Minibinder design against a Lachnospiraceae JAB domain-containing protein

Target sequence: MESNELDLVAVRLVRERTYYNDKPLDSPEAVVDFIHKELSAYDREVMCVLNLSTKCDVINMNFVSMGSINAAVISMRELFKASILSNAAAIICCHNHPSGNTCPSKEDIKLTERIALSGKLLGIDLLDHIIIGKEDKPYLSMKEEGIIPPGGIELLKRELDKEHRKRWERSF

Starting binder: GRRRVELPATSDADEVRRAFEALAYVFERHGFDADIARSLRPRNVSNFLAELGYPNVPDEDIEGIIAALESFARGDEVVVVPAQ

Predicted structure:
Amino acid sequence: MESNELDLVAVRLVRERTYYNDKPLDSPEAVVDFIHKELSAYDREVMCVLNLSTKCDVINMNFVSMGSINAAVISMRELFKASILSNAAAIICCHNHPSGNTCPSKEDIKLTERIALSGKLLGIDLLDHIIIGKEDKPYLSMKEEGIIPPGGIELLKRELDKEHRKRWERSF
Amino acid sequence: GRRRVELPATSDADEVRRAFEALAYVFERHGFDADIARSLRPRNVSNFLAELGYPNVPDEDIEGIIAALESFARGDEVVVVPAQ
Repeated sequence: MESNELDLVAVRLVRERTYYNDKPLDSPEAVVDFIHKELSAYDREVMCVLNLSTKCDVINMNFVSMGSINAAVISMRELFKASILSNAAAIICCHNHPSGNTCPSKEDIKLTERIALSGKLLGIDLLDHIIIGKEDKPYLSMKEEGIIPPGGIELLKRELDKEHRKRWERSF
Repeated sequence: GRRRVELPATSDADEVRRAFEALAYVFERHGFDADIARSLRPRNVSNFLAELGYPNVPDEDIEGIIAALESFARGDEVVVVPAQ
């Protein structure tokens, strides 16, 4: 590289494909139905993010992970990359359980907490995390189950209070 | 080795330090990196800190905290000092 050169670069999203749905994606029910059709048949865990406008219109969708969803492995930078480039105001996270059991694992709950906290810091709120099952149990919404309450901050406050108490106890 | 970076506090240095330490805890616990820190905007950080119990950190100190979080995420040691 020549020392008198400076590259000007641009950052863009690339459209991979376009999905057509016979109903508008303008309600939670329509979004869940679409995501179930797209995710339920995978034989391994797949995670995607729906990027939403300030009016809660779905802008686009981005696949984040193919394979085991592990909170320690999934980078928040990578998860939110398309959201930031889309100027999303909010997101919905979705993943399937190939077993059909929609009960969230401990790892799912930890990952959801990380996503919610990152979202608050980035100004891109996590509205819901939806686990997709099979026909007899098609989905679980973590918001509907109370797993994504405003209490993500309350849990963090408890952890910070616990750390403060540990320091105080060690001083004696 | 490891660098030491100073975060000058224009307001109450103890409150700025506690606010920074709370955010540093979040970063460490959740494995947030320097790229996340660089994406933070003062308004969102201020709102987040207010929810954590630090509603009175002025904007100037918020900007300093964000810069310090980037340094912290790269492995630097951050020390909060009173501004002159």

All structures and effects described here come from computed predictions of the interface, and none was measured.

1. The binder swap F48L was expected to reduce affinity. In the parent, F48 on helix 3 lay against the target's L117, K120, L121, I153 and L156. The mutant could not be placed reliably, but leucine probably covers less of this broad, mostly hydrophobic patch than a phenyl ring does.

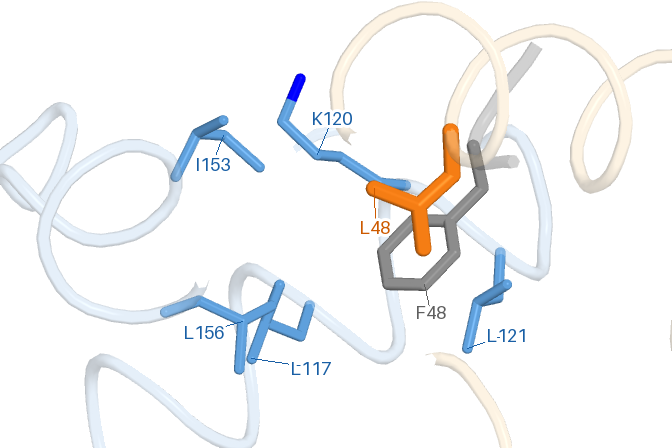
Binder swap F48L beside target L117, K120, L121, I153 and L156, with the old side chain gray, the new one orange and target residues blue. The close-ups each come from a single predicted structure, whose polar contacts are dashed; the text goes by what most predictions agree on, which may be fewer bonds.

2. Y25K, D35N and L52M together ranked worse than the parent. Y25 on helix 1 had rested on target L156, E159, L160 and E163 and hydrogen-bonded to E159. D35 had formed a salt bridge with target R77, and L52 had met target L156 and L160. Losing the ring or the negative charge could explain the drop, though the mutant's position was too uncertain to show its contacts.

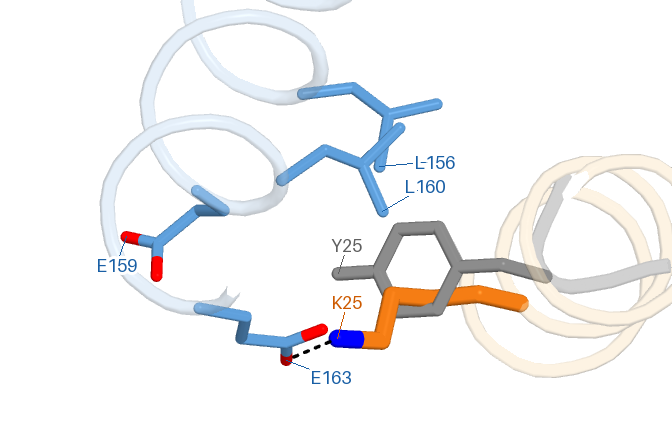
Y25K with target L156, E159, L160 and E163.

3. Combining R29M, D35A and F48Q was expected to reduce affinity sharply, and gave no dependable model of the complex. R29 had only grazed target E159, so the other swaps were likelier causes. Alanine cannot pair with target R77, and glutamine puts a polar amide where F48 had covered the target's leucines.

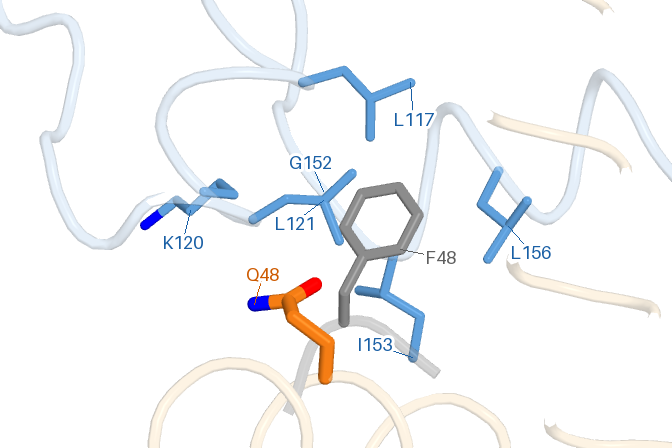
F48Q with target L117, K120, L121, I153 and L156.

4. The mutant carrying D35E, R41S and E51I ranked worse. E51 on helix 3 had formed a salt bridge with target K120, lain against I153 and made a backbone hydrogen bond with K157. D35E kept its charge and R41 had no consistent partner, which made the loss of the K120 pairing a plausible cause. The new contacts were unresolved.

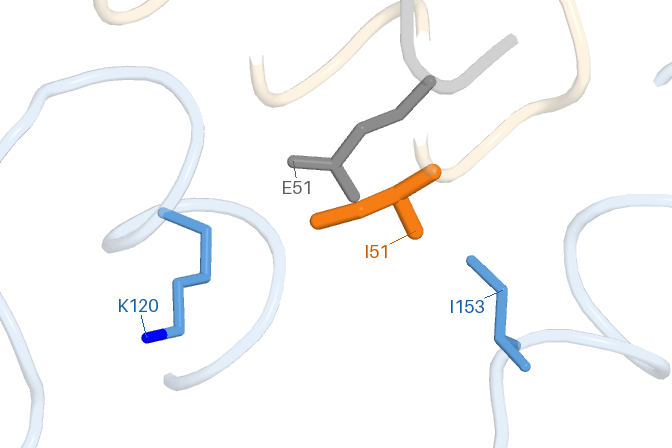
E51I with target K120 and I153.

5. With E21M, L40T and L52P, a large reduction in affinity was expected. Methionine removed the charge that paired E21 with target R167, and threonine shortened the loop side chain resting on target L121. Proline may also have distorted helix 3 where L52 met target L156 and L160, but no trustworthy arrangement emerged to confirm this.

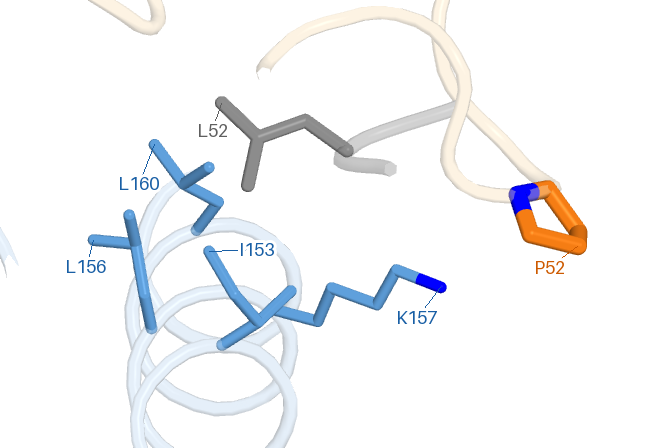
L52P laid onto the parent's pose, with target I153, L156, K157 and L160.

6. E21F, N44S and P55T were expected to enhance affinity, and this mutant became the parent. On helix 1, F21 traded the salt bridge with target R167 for packing against L160, E163 and R167. S44 lost the asparagine's hydrogen bond to the backbone of target L122 and only brushed K120 through G123, while binder L40 gained contact with L122. Position 55 stayed clear of the target. The ring's wider coverage was a reasonable explanation, although no swap was tested alone.

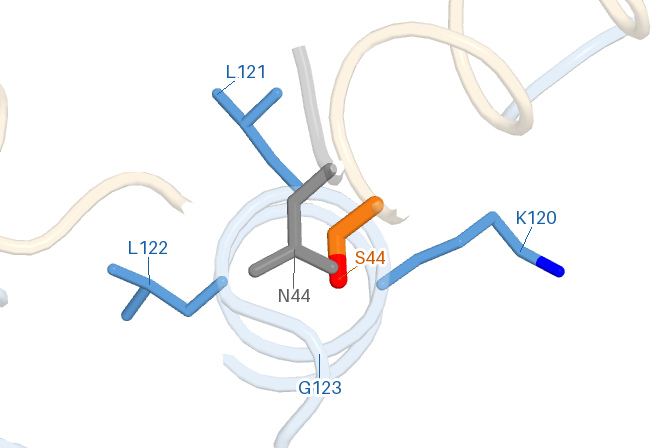
N44S with target K120, L121, L122 and G123.

7. F21L, L23K and E51A ranked far worse than the new parent, and the binder's placement became uncertain. The swaps removed the ring lying on target L160, E163 and R167, put a charge where L23 had skimmed target L121, and abolished the salt bridge to target K120. Any of these could have contributed.

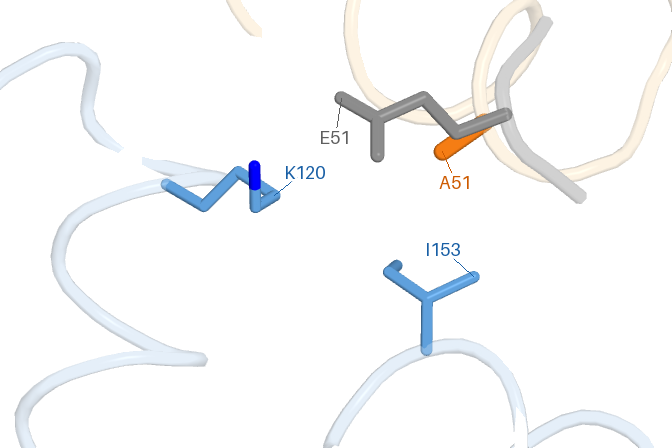
E51A laid onto the parent's pose, with target K120 and I153.

8. The swaps I36N, S39I and R41T were expected to reduce affinity greatly. On helix 2, I36 had packed against target R77, whereas N36 made only glancing contact with M76 and R77. I39 met target L122 instead of the serine's partner I84, and T41 lost the arginine's faint contact with target N87. Nearby, binder D33 lost its packing and salt bridge with R77, and L40 left L122. Binder S44 gained contact with L122 and a hydrogen bond to the L121 backbone, apparently too little to compensate.

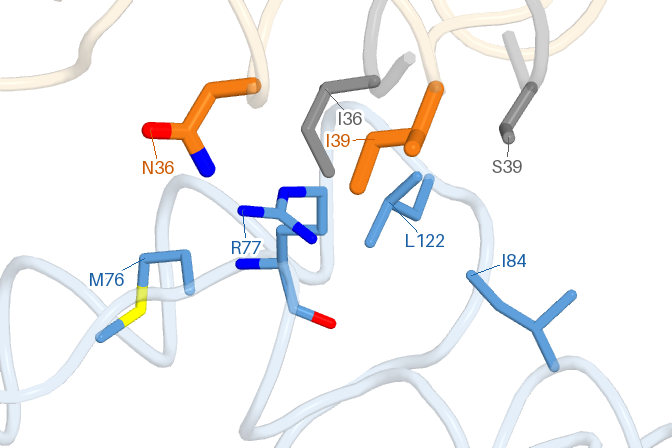
I36N and S39I with target M76, R77, I84 and L122.

9. R18L, H30G and F32R together ranked far worse. R18 had scarcely reached target H164, but H30 had lain on target R114 and L117 and hydrogen-bonded to R114. The loop residue F32 had covered target M76, S118 and L121. No convincing complex was predicted, perhaps because glycine left one site bare while arginine brought charge into the largely nonpolar site next to it.

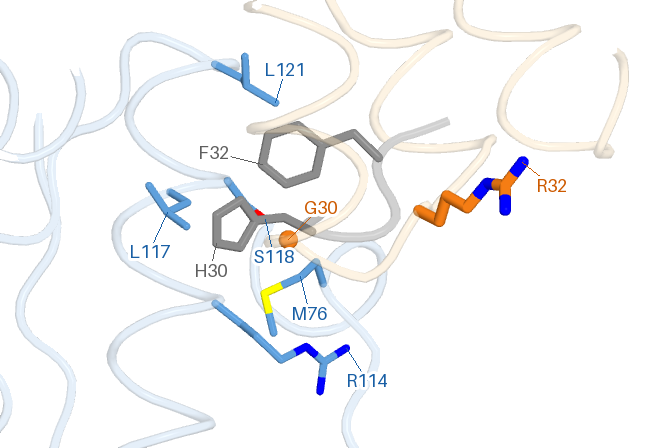
H30G and F32R with target M76, R114, L117, S118 and L121.

10. A steep fall in affinity was expected from F21T, D33K and F48H, which left the binding geometry unsettled. Threonine removed the ring at 21, and lysine replaced D33's salt bridge to target R77 with a like charge. Histidine kept a ring at 48, but a smaller and more polar one, probably a poorer match for target L117, L121 and L156.

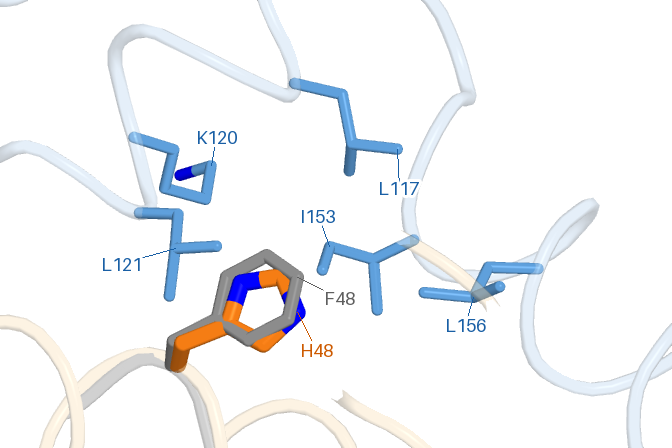
F48H laid onto the parent's pose, with target L117, K120, L121, I153 and L156.

11. H30F alone ranked better and was carried forward as the parent. At the end of helix 1, the phenylalanine gave up the hydrogen bond to target R114, kept the packing on R114 and L117, and added M76 and S118. Binder F48 lost contact with target I153. The gain suggested that nonpolar coverage here was worth more than the histidine's hydrogen bond.

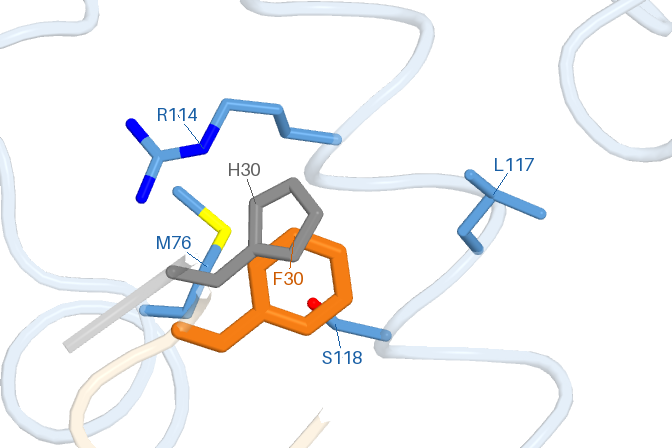
H30F with target M76, R114, L117 and S118.

12. R17E, R29E and I36V were expected to enhance affinity, and all three entered the parent. R29, which by then formed a salt bridge with target E159, gave way to a glutamate with a backbone hydrogen bond to target R114. Binder Y25 lost its hydrogen bond to E159. Position 17 had no lasting contact, and V36 brushed target R77, I84 and L122 as I36 had. These contacts did not clearly explain the gain, though the added negative charge may have suited the target's nearby basic residues.

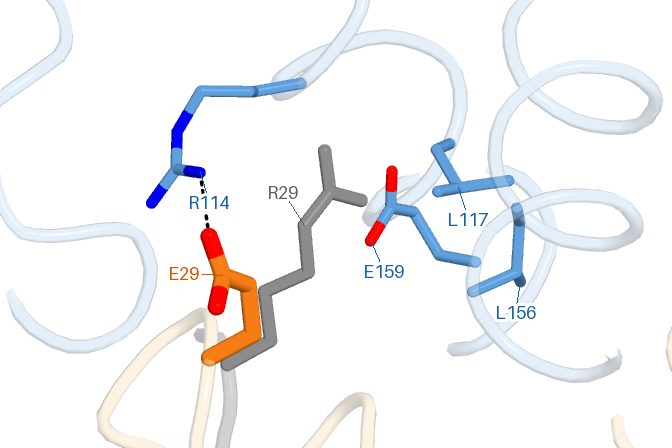
R29E with target R114, L117, L156 and E159.

13. The combination of L23R, F32D and D33Q ranked far worse and could not be positioned with confidence. F32 had covered target M76, R77 and L121, and a short, charged aspartate was unlikely to replace that packing. The other swaps put a charge near target L121 and removed the acid beside target R77.

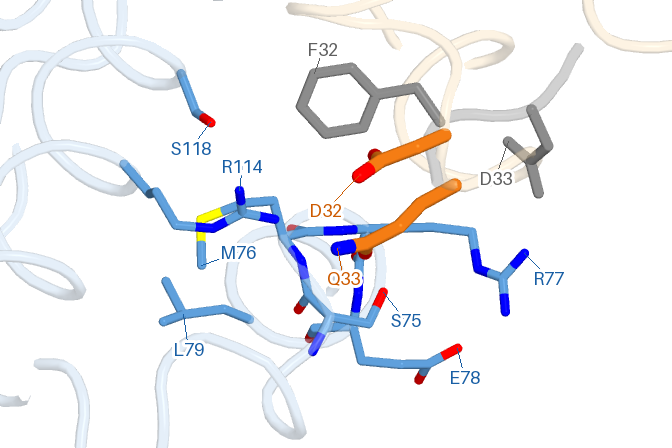
F32D and D33Q laid onto the parent's pose, with target residues including M76, R77, R114 and S118.

14. F21N, E51N and L52R were expected to reduce affinity substantially. They removed the ring on target E163 and R167 and the charge paired with target K120. They also put arginine where L52 had met target I153, L156 and L160. The mutant's contacts could not be established, but charge on that hydrophobic surface, close to target K157, was probably unfavorable.

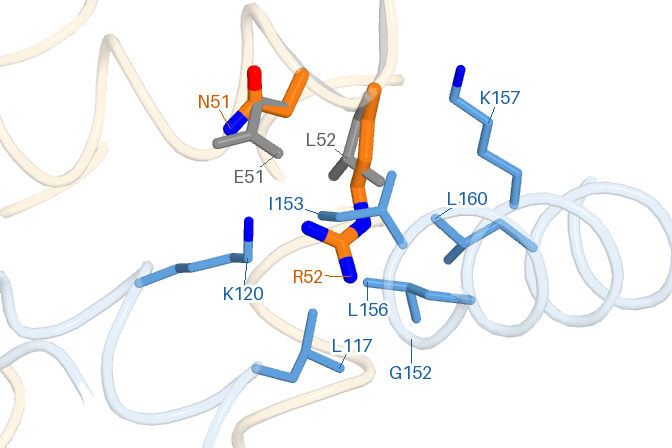
L52R and E51N laid onto the parent's pose, with target residues including K120, I153, L156, K157 and L160.

15. V26L, R41P and E63D ranked worse. L26 met target L156 just as valine had, and position 63 remained away from the interface. In the loop, P41 exchanged the arginine's hydrogen bond to target N87 for packing on L122. Binder F30 regained target S118, while E51 lost I153. The missing hydrogen bond or a stiffer loop may have been responsible, but the swaps were not separated.

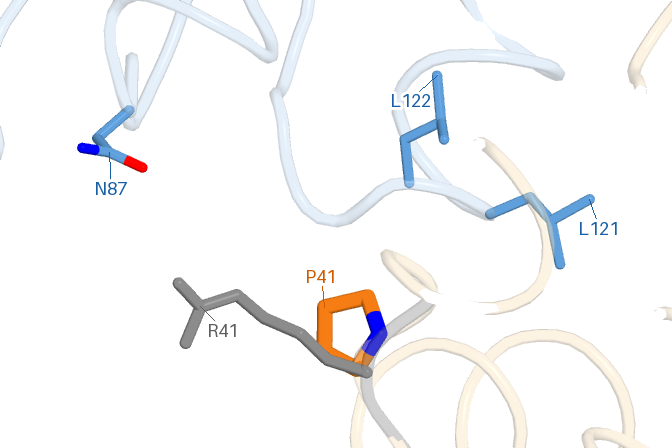
R41P with target N87, L121 and L122.

The best design was mutant 12, which carried R17E, E21F, R29E, H30F, I36V, N44S and P55T. It ranked far better than the starting binder, and its interface was predicted with confidence.

Final binder: GRRRVELPATSDADEVERAFFALAYVFEEFGFDADVARSLRPRSVSNFLAELGYTNVPDEDIEGIIAALESFARGDEVVVVPAQ

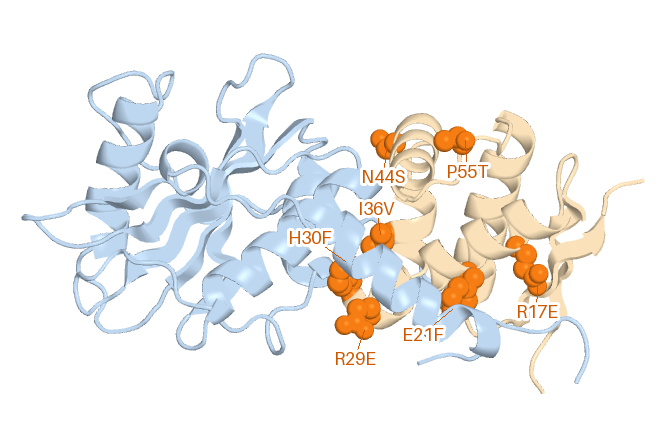
The final complex, with the target pale blue, the binder pale orange and side chains that differ from the start as orange spheres.

The predictions favored aromatic and aliphatic side chains over the target's hydrophobic helical surface. Binder F48 covered target L117, K120, L121, I153 and L156, while F30 and F32 shared the area around M76, R77, R114, L117 and L121. Single swaps supported phenylalanine over leucine at 48 and over histidine at 30. The evidence elsewhere came from grouped swaps or contacts alone. It favored F21 and Y25 along the target's L156 to R167 stretch, with nonpolar A22, V26 and L52 against L156 or L160, and L40 against L121 and L122.

At the edges, the favored design kept acidic E51 by target K120 and D33 by R77, with R41 reaching N87. Every mutant that changed D35 or E51 ranked lower, although always with other swaps present. The predictions argued against smaller or polar replacements for the interface rings, charge at 23, 32 or 52, positive charge facing target R77, and proline in helix 3.